# Design review: a nanobody against a Desulfobacula protein

The target is a predicted DNA-binding protein from Desulfobacula, or possibly one domain of it.

Target sequence: MDTATFIKVSRKALGLTQDQLSPLINKKRYNISFYESGKTTPPGDVVLKIIQLRFPELCLSDTHSKSEDNPKTGKKQTESPKMLVA

Starting nanobody (VHH): QVQLVESGGGLVQAGGSLRLSCAASGSSFIFLNAGWYRQAPGKQRELVATIYGDGSTEYADSVKGRFTISRDNAKNTVYLQMNSLKPEDTAVYYCRHGLAYDGTYSSYWGQGTQVTVSS

This is the structural model for those sequences.
Amino acid sequence: MDTATFIKVSRKALGLTQDQLSPLINKKRYNISFYESGKTTPPGDVVLKIIQLRFPELCLSDTHSKSEDNPKTGKKQTESPKMLVA
Amino acid sequence: QVQLVESGGGLVQAGGSLRLSCAASGSSFIFLNAGWYRQAPGKQRELVATIYGDGSTEYADSVKGRFTISRDNAKNTVYLQMNSLKPEDTAVYYCRHGLAYDGTYSSYWGQGTQVTVSS
């Protein structure tokens, strides 16, 4: 699966329009359109943000299991390296 | 402002069934995905099932064919139907909702509910 297909499949799986995805990855809609058509190669941080949106467990388990709190208590987990897309 | 309320856990004999529920309170958010995770004593937390905004689902191999994740959009509630339960399914089950509010994505977690399967 190439990067253009991955971005489009991931966005559609999340149920998002390009406009809705735009603020979540801090890219304009036209950038997303170019990424999904293969006209422009997305930066690596864009691909990582999309991975974090679609597969959040991949970001939690590696960093979170080191020495930090687990989400055992069910409280907000602001210190977890979850999708910090701001 | 988003709170998750989990329910449906308990003690059940092997071969039995349970249905877990996880309701997200609040409004004005976009649903991206939700999942059920479990953690047995002495083991790492593992992803069990995921449901996405388009309704598609994914399952861990260990639960395929036995567990079904579903969502009621009107109630913002995600369910895990667990059939043919085995002792190795014993764990604390956590739900997670991935939600976007005002352009910001966040994960919200339930408190966890115990599922115990006796042989």

Numbering is sequential along each chain. The target's site is largely helical, with hydrophobic Leu14, Leu16, Leu24, Leu53 and Pro56, and backbone available for hydrogen bonding at Ala13 and Leu53. The nanobody meets it with all three binding loops (CDR1 to CDR3) and part of its framework.

All structures and binding changes here are computed predictions, not observations. Each design is built on and compared with the baseline, the best design so far, which is initially the starting nanobody.

## G98L

With G98L, the predicted association with the target deteriorates sharply. Gly98 in CDR3 has no stable target contact, and the leucine variant cannot be placed reliably, so contacts do not explain the loss.

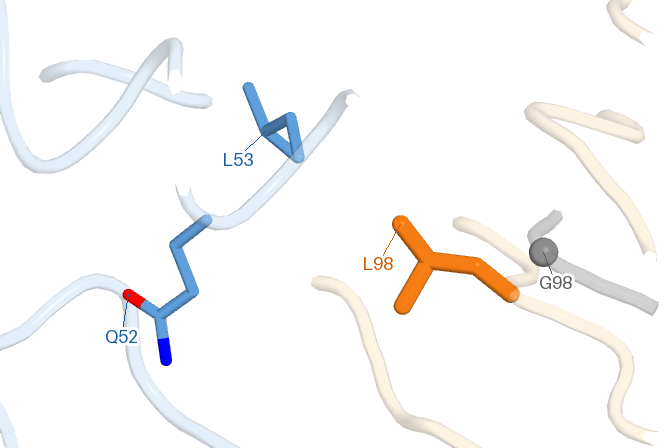
G98L near target Gln52 and Leu53, with the old residue in gray, the new in orange and the target's in blue. Here and below, any dashes link polar atoms that lie close in one sampled model; the discussion ignores those that don't recur across predictions.

## D54G + R96Y + A100G

D54G + R96Y + A100G is predicted to strongly disfavor binding. In the baseline, binder Asp54 lies against target Lys12 and Ala13, binder Arg96 against target Pro56, and binder Ala100 against target Leu24. The variant has no dependable binding mode. The new glycines may loosen CDR2 and CDR3, but no substitution can be singled out.

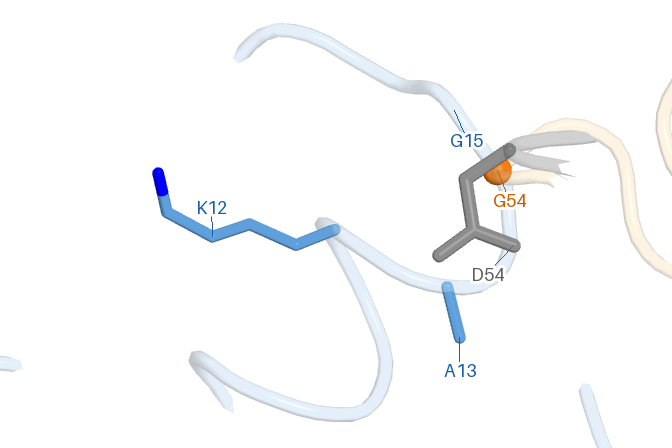
D54G, overlaid on the baseline pose, beside target Lys12, Ala13 and Gly15.

## Y52W + A100P + G103D

For this variant, modelled affinity falls far below the baseline. Binder Tyr52 originally rests on target Arg54, while binder Ala100 meets target Leu24 and binder Gly103 grazes Pro23 and Leu24. The variant's position is uncertain. A larger ring, a constrained backbone or a charge beside nonpolar residues could each be responsible.

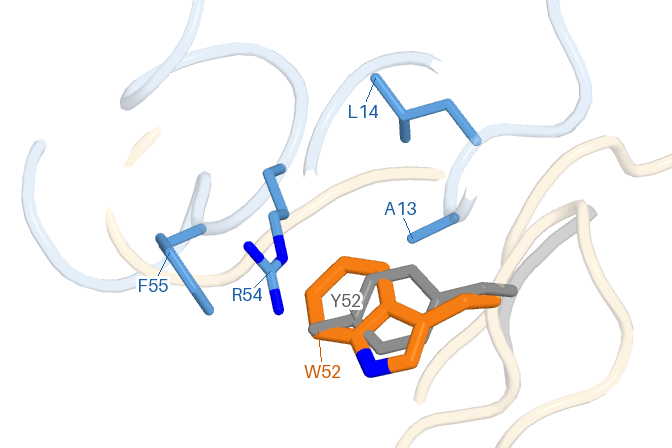
Y52W, overlaid on the baseline pose, with target Ala13, Leu14, Arg54 and Phe55.

## F31Y

Variant F31Y shows a large loss in predicted affinity. Phe31 in CDR1 only brushes target Leu14, yet adding a hydroxyl leaves no well-defined complex. So faint a contact does not account for the result.

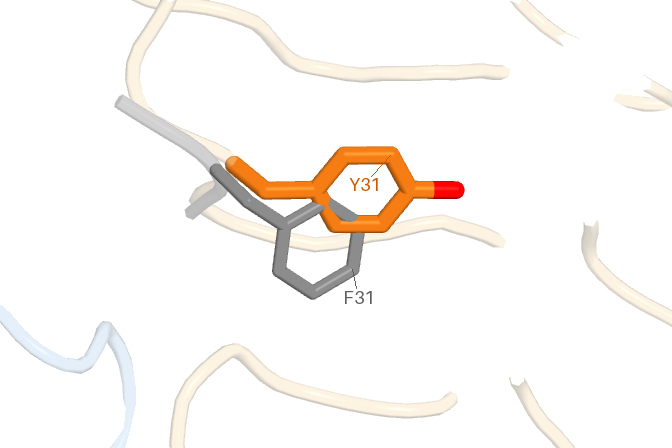
F31Y, with no target residue close enough to be drawn.

## Y105V

With Y105V, the modelled association deteriorates. Tyr105 in CDR3 leans on target Leu53; valine keeps that partner and also reaches Leu24 and Pro81. However, the binder shifts and its Leu32 leaves target Leu14. The smaller side chain may replace the ring's broad surface poorly, despite having more neighbors.

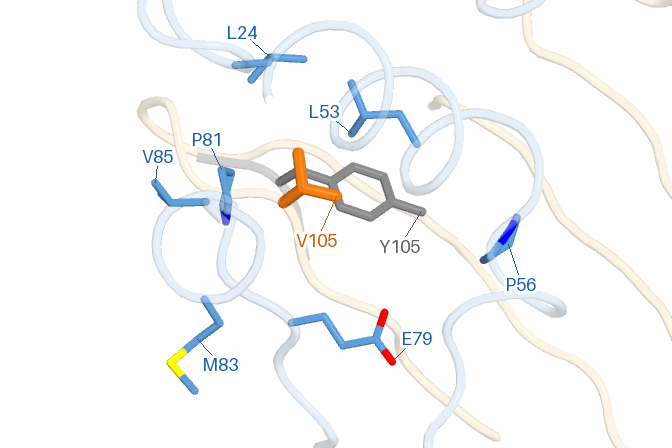
Y105V among target residues including Leu24, Leu53 and Pro81.

## L32I

L32I within CDR1 is expected to heavily disfavor binding. Binder Leu32 nestles against target Leu14 and Leu16, whereas the isoleucine variant finds no convincing fit. The two side chains are similarly hydrophobic, which suggests that shape matters: isoleucine branches closer to the backbone.

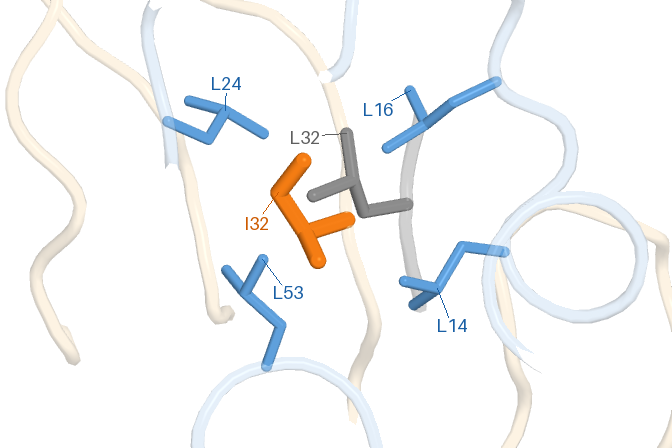
L32I with target Leu14, Leu16, Leu24 and Leu53.

## D54T + R96F + S107T

For this variant, computed affinity falls steeply. In the baseline, binder Asp54 shares a backbone hydrogen bond with target Ala13, binder Arg96 touches target Pro56, and binder Ser107 has no lasting partner. The new contacts cannot be assigned. Threonine may strain CDR2 at position 54, although its effect is not isolated.

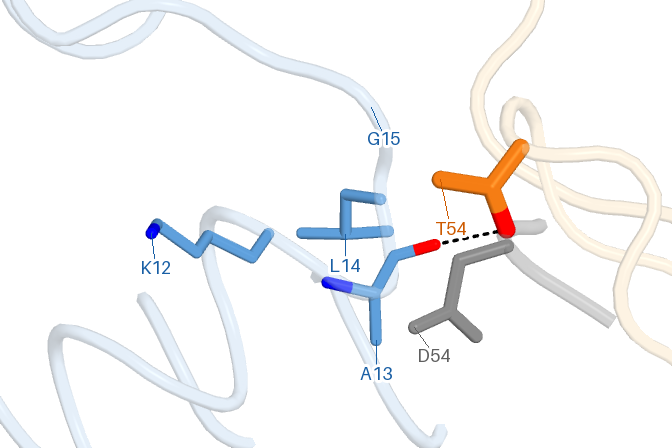
D54T beside target Lys12, Ala13, Leu14 and Gly15.

## L32W + G53Y + R96F

Variant L32W + G53Y + R96F brings a large predicted loss in affinity. Aromatic rings replace binder Leu32 at target Leu14 and Leu16, binder Gly53 at the backbone of target Ala13, and binder Arg96 at target Pro56. No reliable arrangement emerges, plausibly because the added bulk crowds the interface.

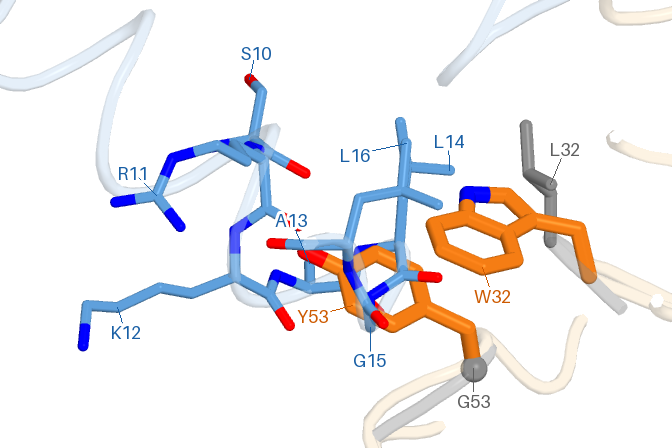
L32W and G53Y, overlaid on the baseline pose, along target Ser10 to Leu16.

## S106H

With S106H, the predicted association improves, and this design becomes the baseline. Neither serine nor histidine at this CDR3 position holds a target contact. The binder shifts and its Leu32 loses target Leu14, so the contacts leave the gain unexplained.

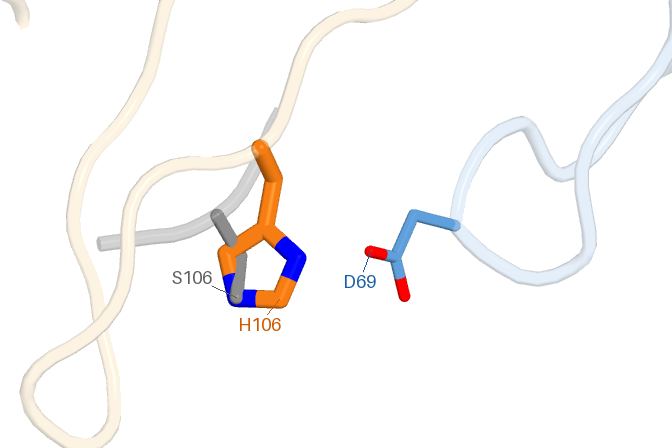
S106H with target Asp69.

## S28D + D54N + Y108V

S28D + D54N + Y108V is predicted to favor binding, and all three substitutions are carried forward. Like aspartate, binder Asn54 sits against target Lys12 and Ala13 and keeps the backbone bond to Ala13. Binder positions 28 and 108 make no persistent contact before or after.

In the adjusted pose, binder Leu32 regains target Leu14, and binder Asn33 adds a hydrogen bond to the backbone of target Arg54. Better seating of CDR1 may underlie the gain, which belongs to the combination.

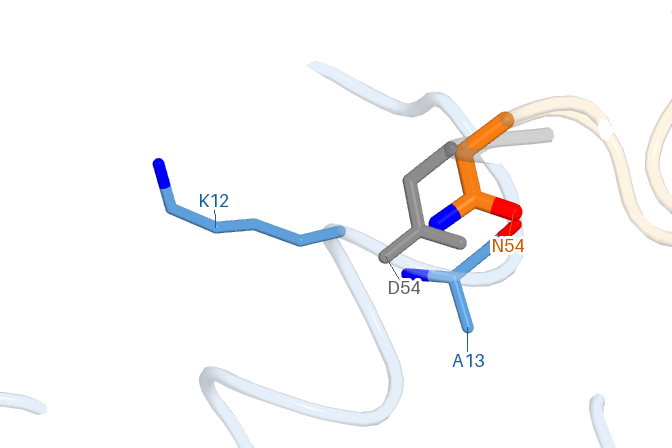
D54N against target Lys12 and Ala13.

## G98L, alongside S28D + D54N + S106H + Y108V

For the G98L variant, modelled affinity falls far below the baseline. Binder Leu98 reaches target Leu53, and binder Tyr52 and Tyr105 gain hydrogen bonds to the target's Arg54 backbone and Gln52, respectively. The shift also undoes the CDR1 contacts just gained at Leu32 and Asn33, which may outweigh these additions. Glycine stays in the baseline.

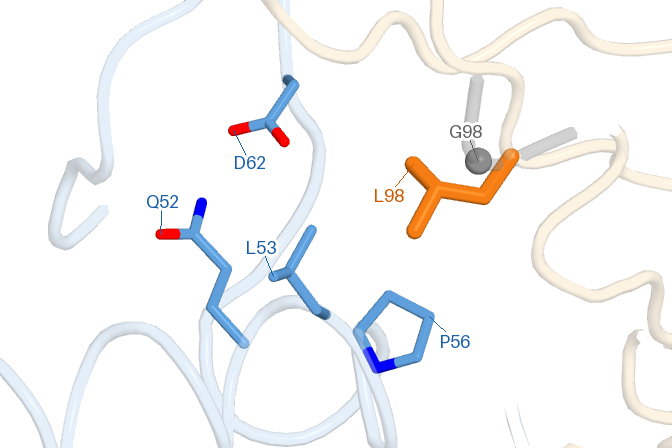
G98L with target Gln52, Leu53, Pro56 and Asp62.

## N33Y + T104N + S107A

Variant N33Y + T104N + S107A shows a large loss in computed affinity. Binder Asn33 originally hydrogen-bonds to the backbone of target Leu53 and Arg54, while binder Thr104 skims target Leu24 and Ser107 is unengaged. The variant has no settled placement. Losing the compact amide at position 33 is a likely cause, though it is not tested alone.

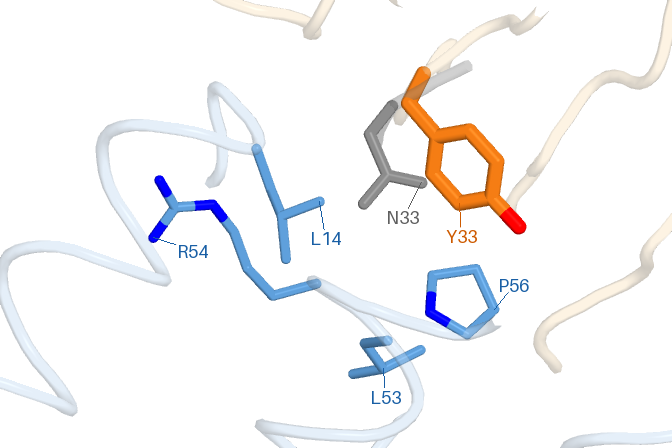
N33Y with target Leu14, Leu53, Arg54 and Pro56.

## A34S + G98L + V108Y

With A34S + G98L + V108Y, the modelled association improves, giving a new baseline. Binder Leu98 meets target Leu53, the restored Tyr108 meets target Lys76, and Ser34 has no regular target partner. Binder Leu32 trades target Leu14 for Leu24, and binder Ile30 eases away from target Gln20. Binder Tyr52 bonds to the target's Arg54 backbone, while binder Asn33 keeps its hydrogen bonds and adds contact with target Pro56.

Leu98 thus appears to depend on its surroundings. Tyr108 was also present when G98L was first tried, so Ser34 or the earlier substitutions may help accommodate it, but no design separates these effects.

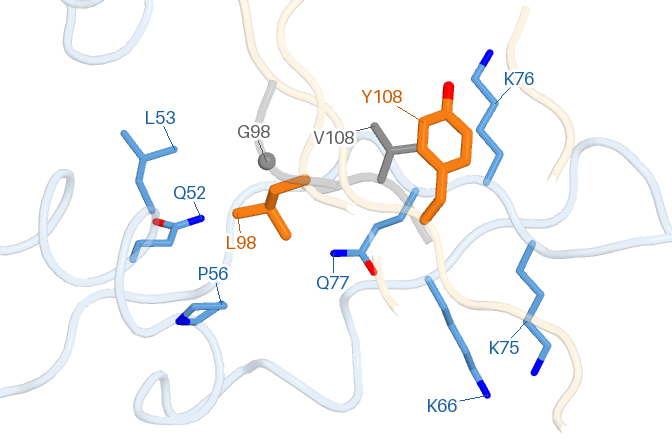
V108Y and G98L with target residues including Leu53, Pro56 and Lys76.

## G53F

G53F within CDR2 is predicted to strongly disfavor binding. Binder Gly53 bonds backbone to backbone with target Ala13, and with phenylalanine the complex is no longer well defined. This close approach probably leaves no room for a ring, or needs glycine's backbone freedom, consistent with the design containing G53Y.

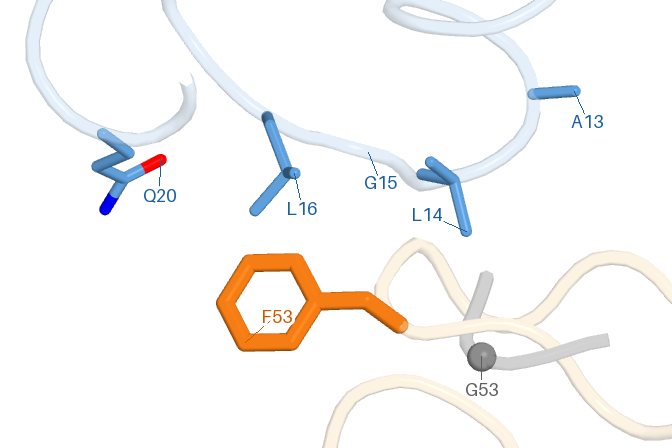
G53F beside target Ala13 to Leu16 and Gln20.

## L32Q + R96F + L98G

For this variant, expected affinity falls relative to the baseline. Binder Gln32 puts a polar amide against target Leu14 and Leu16, where leucine met Leu16 and Leu24. Binder Phe96 retains target Pro56 but gives up arginine's salt bridge to Asp62, and binder Gly98 loses target Leu53.

Other contacts rearrange, with binder Tyr37 gaining target Pro56 and binder Leu47 losing target Glu57. Poorer hydrophobic matching and the missing charge pair may both contribute.

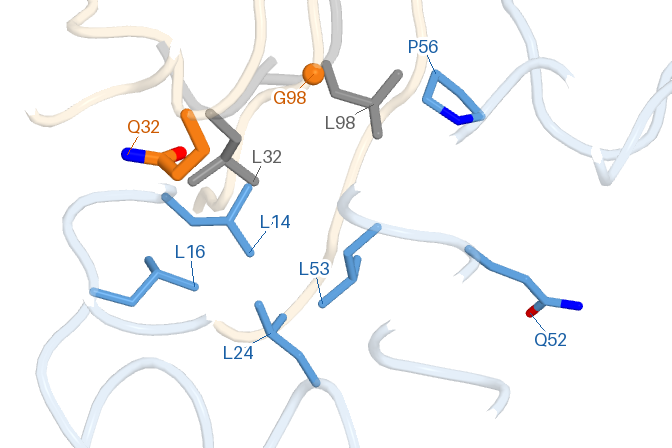
L32Q and L98G with target residues including Leu14, Leu16, Leu24 and Leu53.

## L98F

Variant L98F shows essentially no change in predicted affinity, so leucine is retained. The ring extends beyond target Leu53 to Gln52 and Pro56, but binder Asn33 and Arg96 lose their own contacts with Pro56. The exchange appears to be about even.

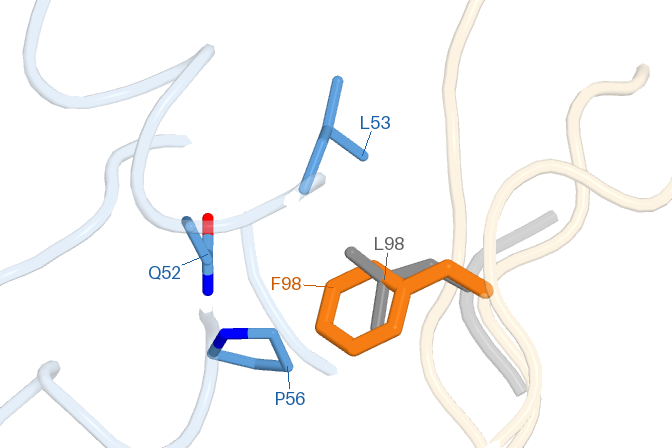
L98F against target Gln52, Leu53 and Pro56.

## I30R

With I30R, the computed association improves, and the substitution is kept. Ile30 in CDR1 only grazes target Gln20, and arginine lightly brushes Gly15, Leu16 and Gln20. As the pose shifts, binder Tyr105 gains target Leu24 and loses its hydrogen bond to Gln52. A polar side chain may suit this edge of the site, but such light contacts do not establish the cause.

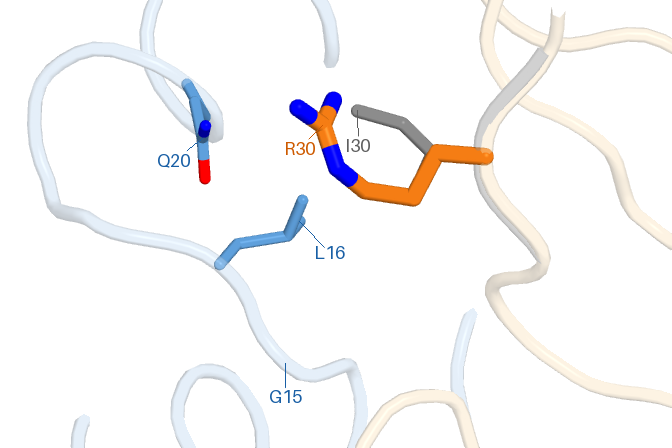
I30R, with the previous binder overlaid on the new pose, near target Gly15, Leu16 and Gln20.

## S28D + I30R + A34S + D54N + G98L + S106H

The best design carries these six substitutions. It is predicted to bind far better than the starting nanobody, with a confidently modelled interface.

Final sequence: QVQLVESGGGLVQAGGSLRLSCAASGSDFRFLNSGWYRQAPGKQRELVATIYGNGSTEYADSVKGRFTISRDNAKNTVYLQMNSLKPEDTAVYYCRHLLAYDGTYHSYWGQGTQVTVSS

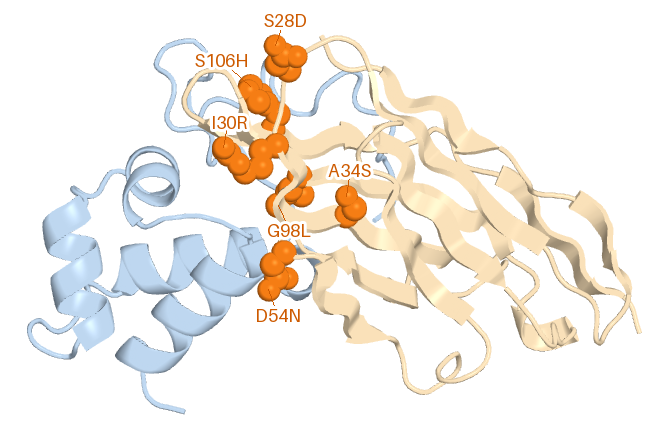
The final complex, with the target in pale blue, the binder in pale orange and side chains that differ from the start as orange spheres.

The predictions favor a binder that covers the target's leucines while hydrogen-bonding to its backbone. Hydrophobic cover comes from binder Leu32 on target Leu16 and Leu24, and binder Tyr105 on target Leu24 and Leu53. Binder position 98 adds leucine or phenylalanine against Leu53, though leucine is favored only in combination with other substitutions.

For backbone recognition, the preferred binder residues are a compact amide at Asn33, reaching target Leu53 and Arg54, tyrosine at 52, also reaching Arg54, and glycine at 53 with asparagine or aspartate at 54, beside target Ala13. Around these, binder Arg96 meets target Pro56, framework Tyr37 and Leu47 meet target Glu57, binder Glu58 forms a salt bridge with target Arg54, and binder Ser107 and Tyr108 engage target Glu79.

Within the binder, the predictions argue against a ring at 53, isoleucine at 32, tyrosine at 31 and valine at 105. Aromatic residues at 33 and 96 also appear only in designs predicted to be weaker, although always alongside other substitutions.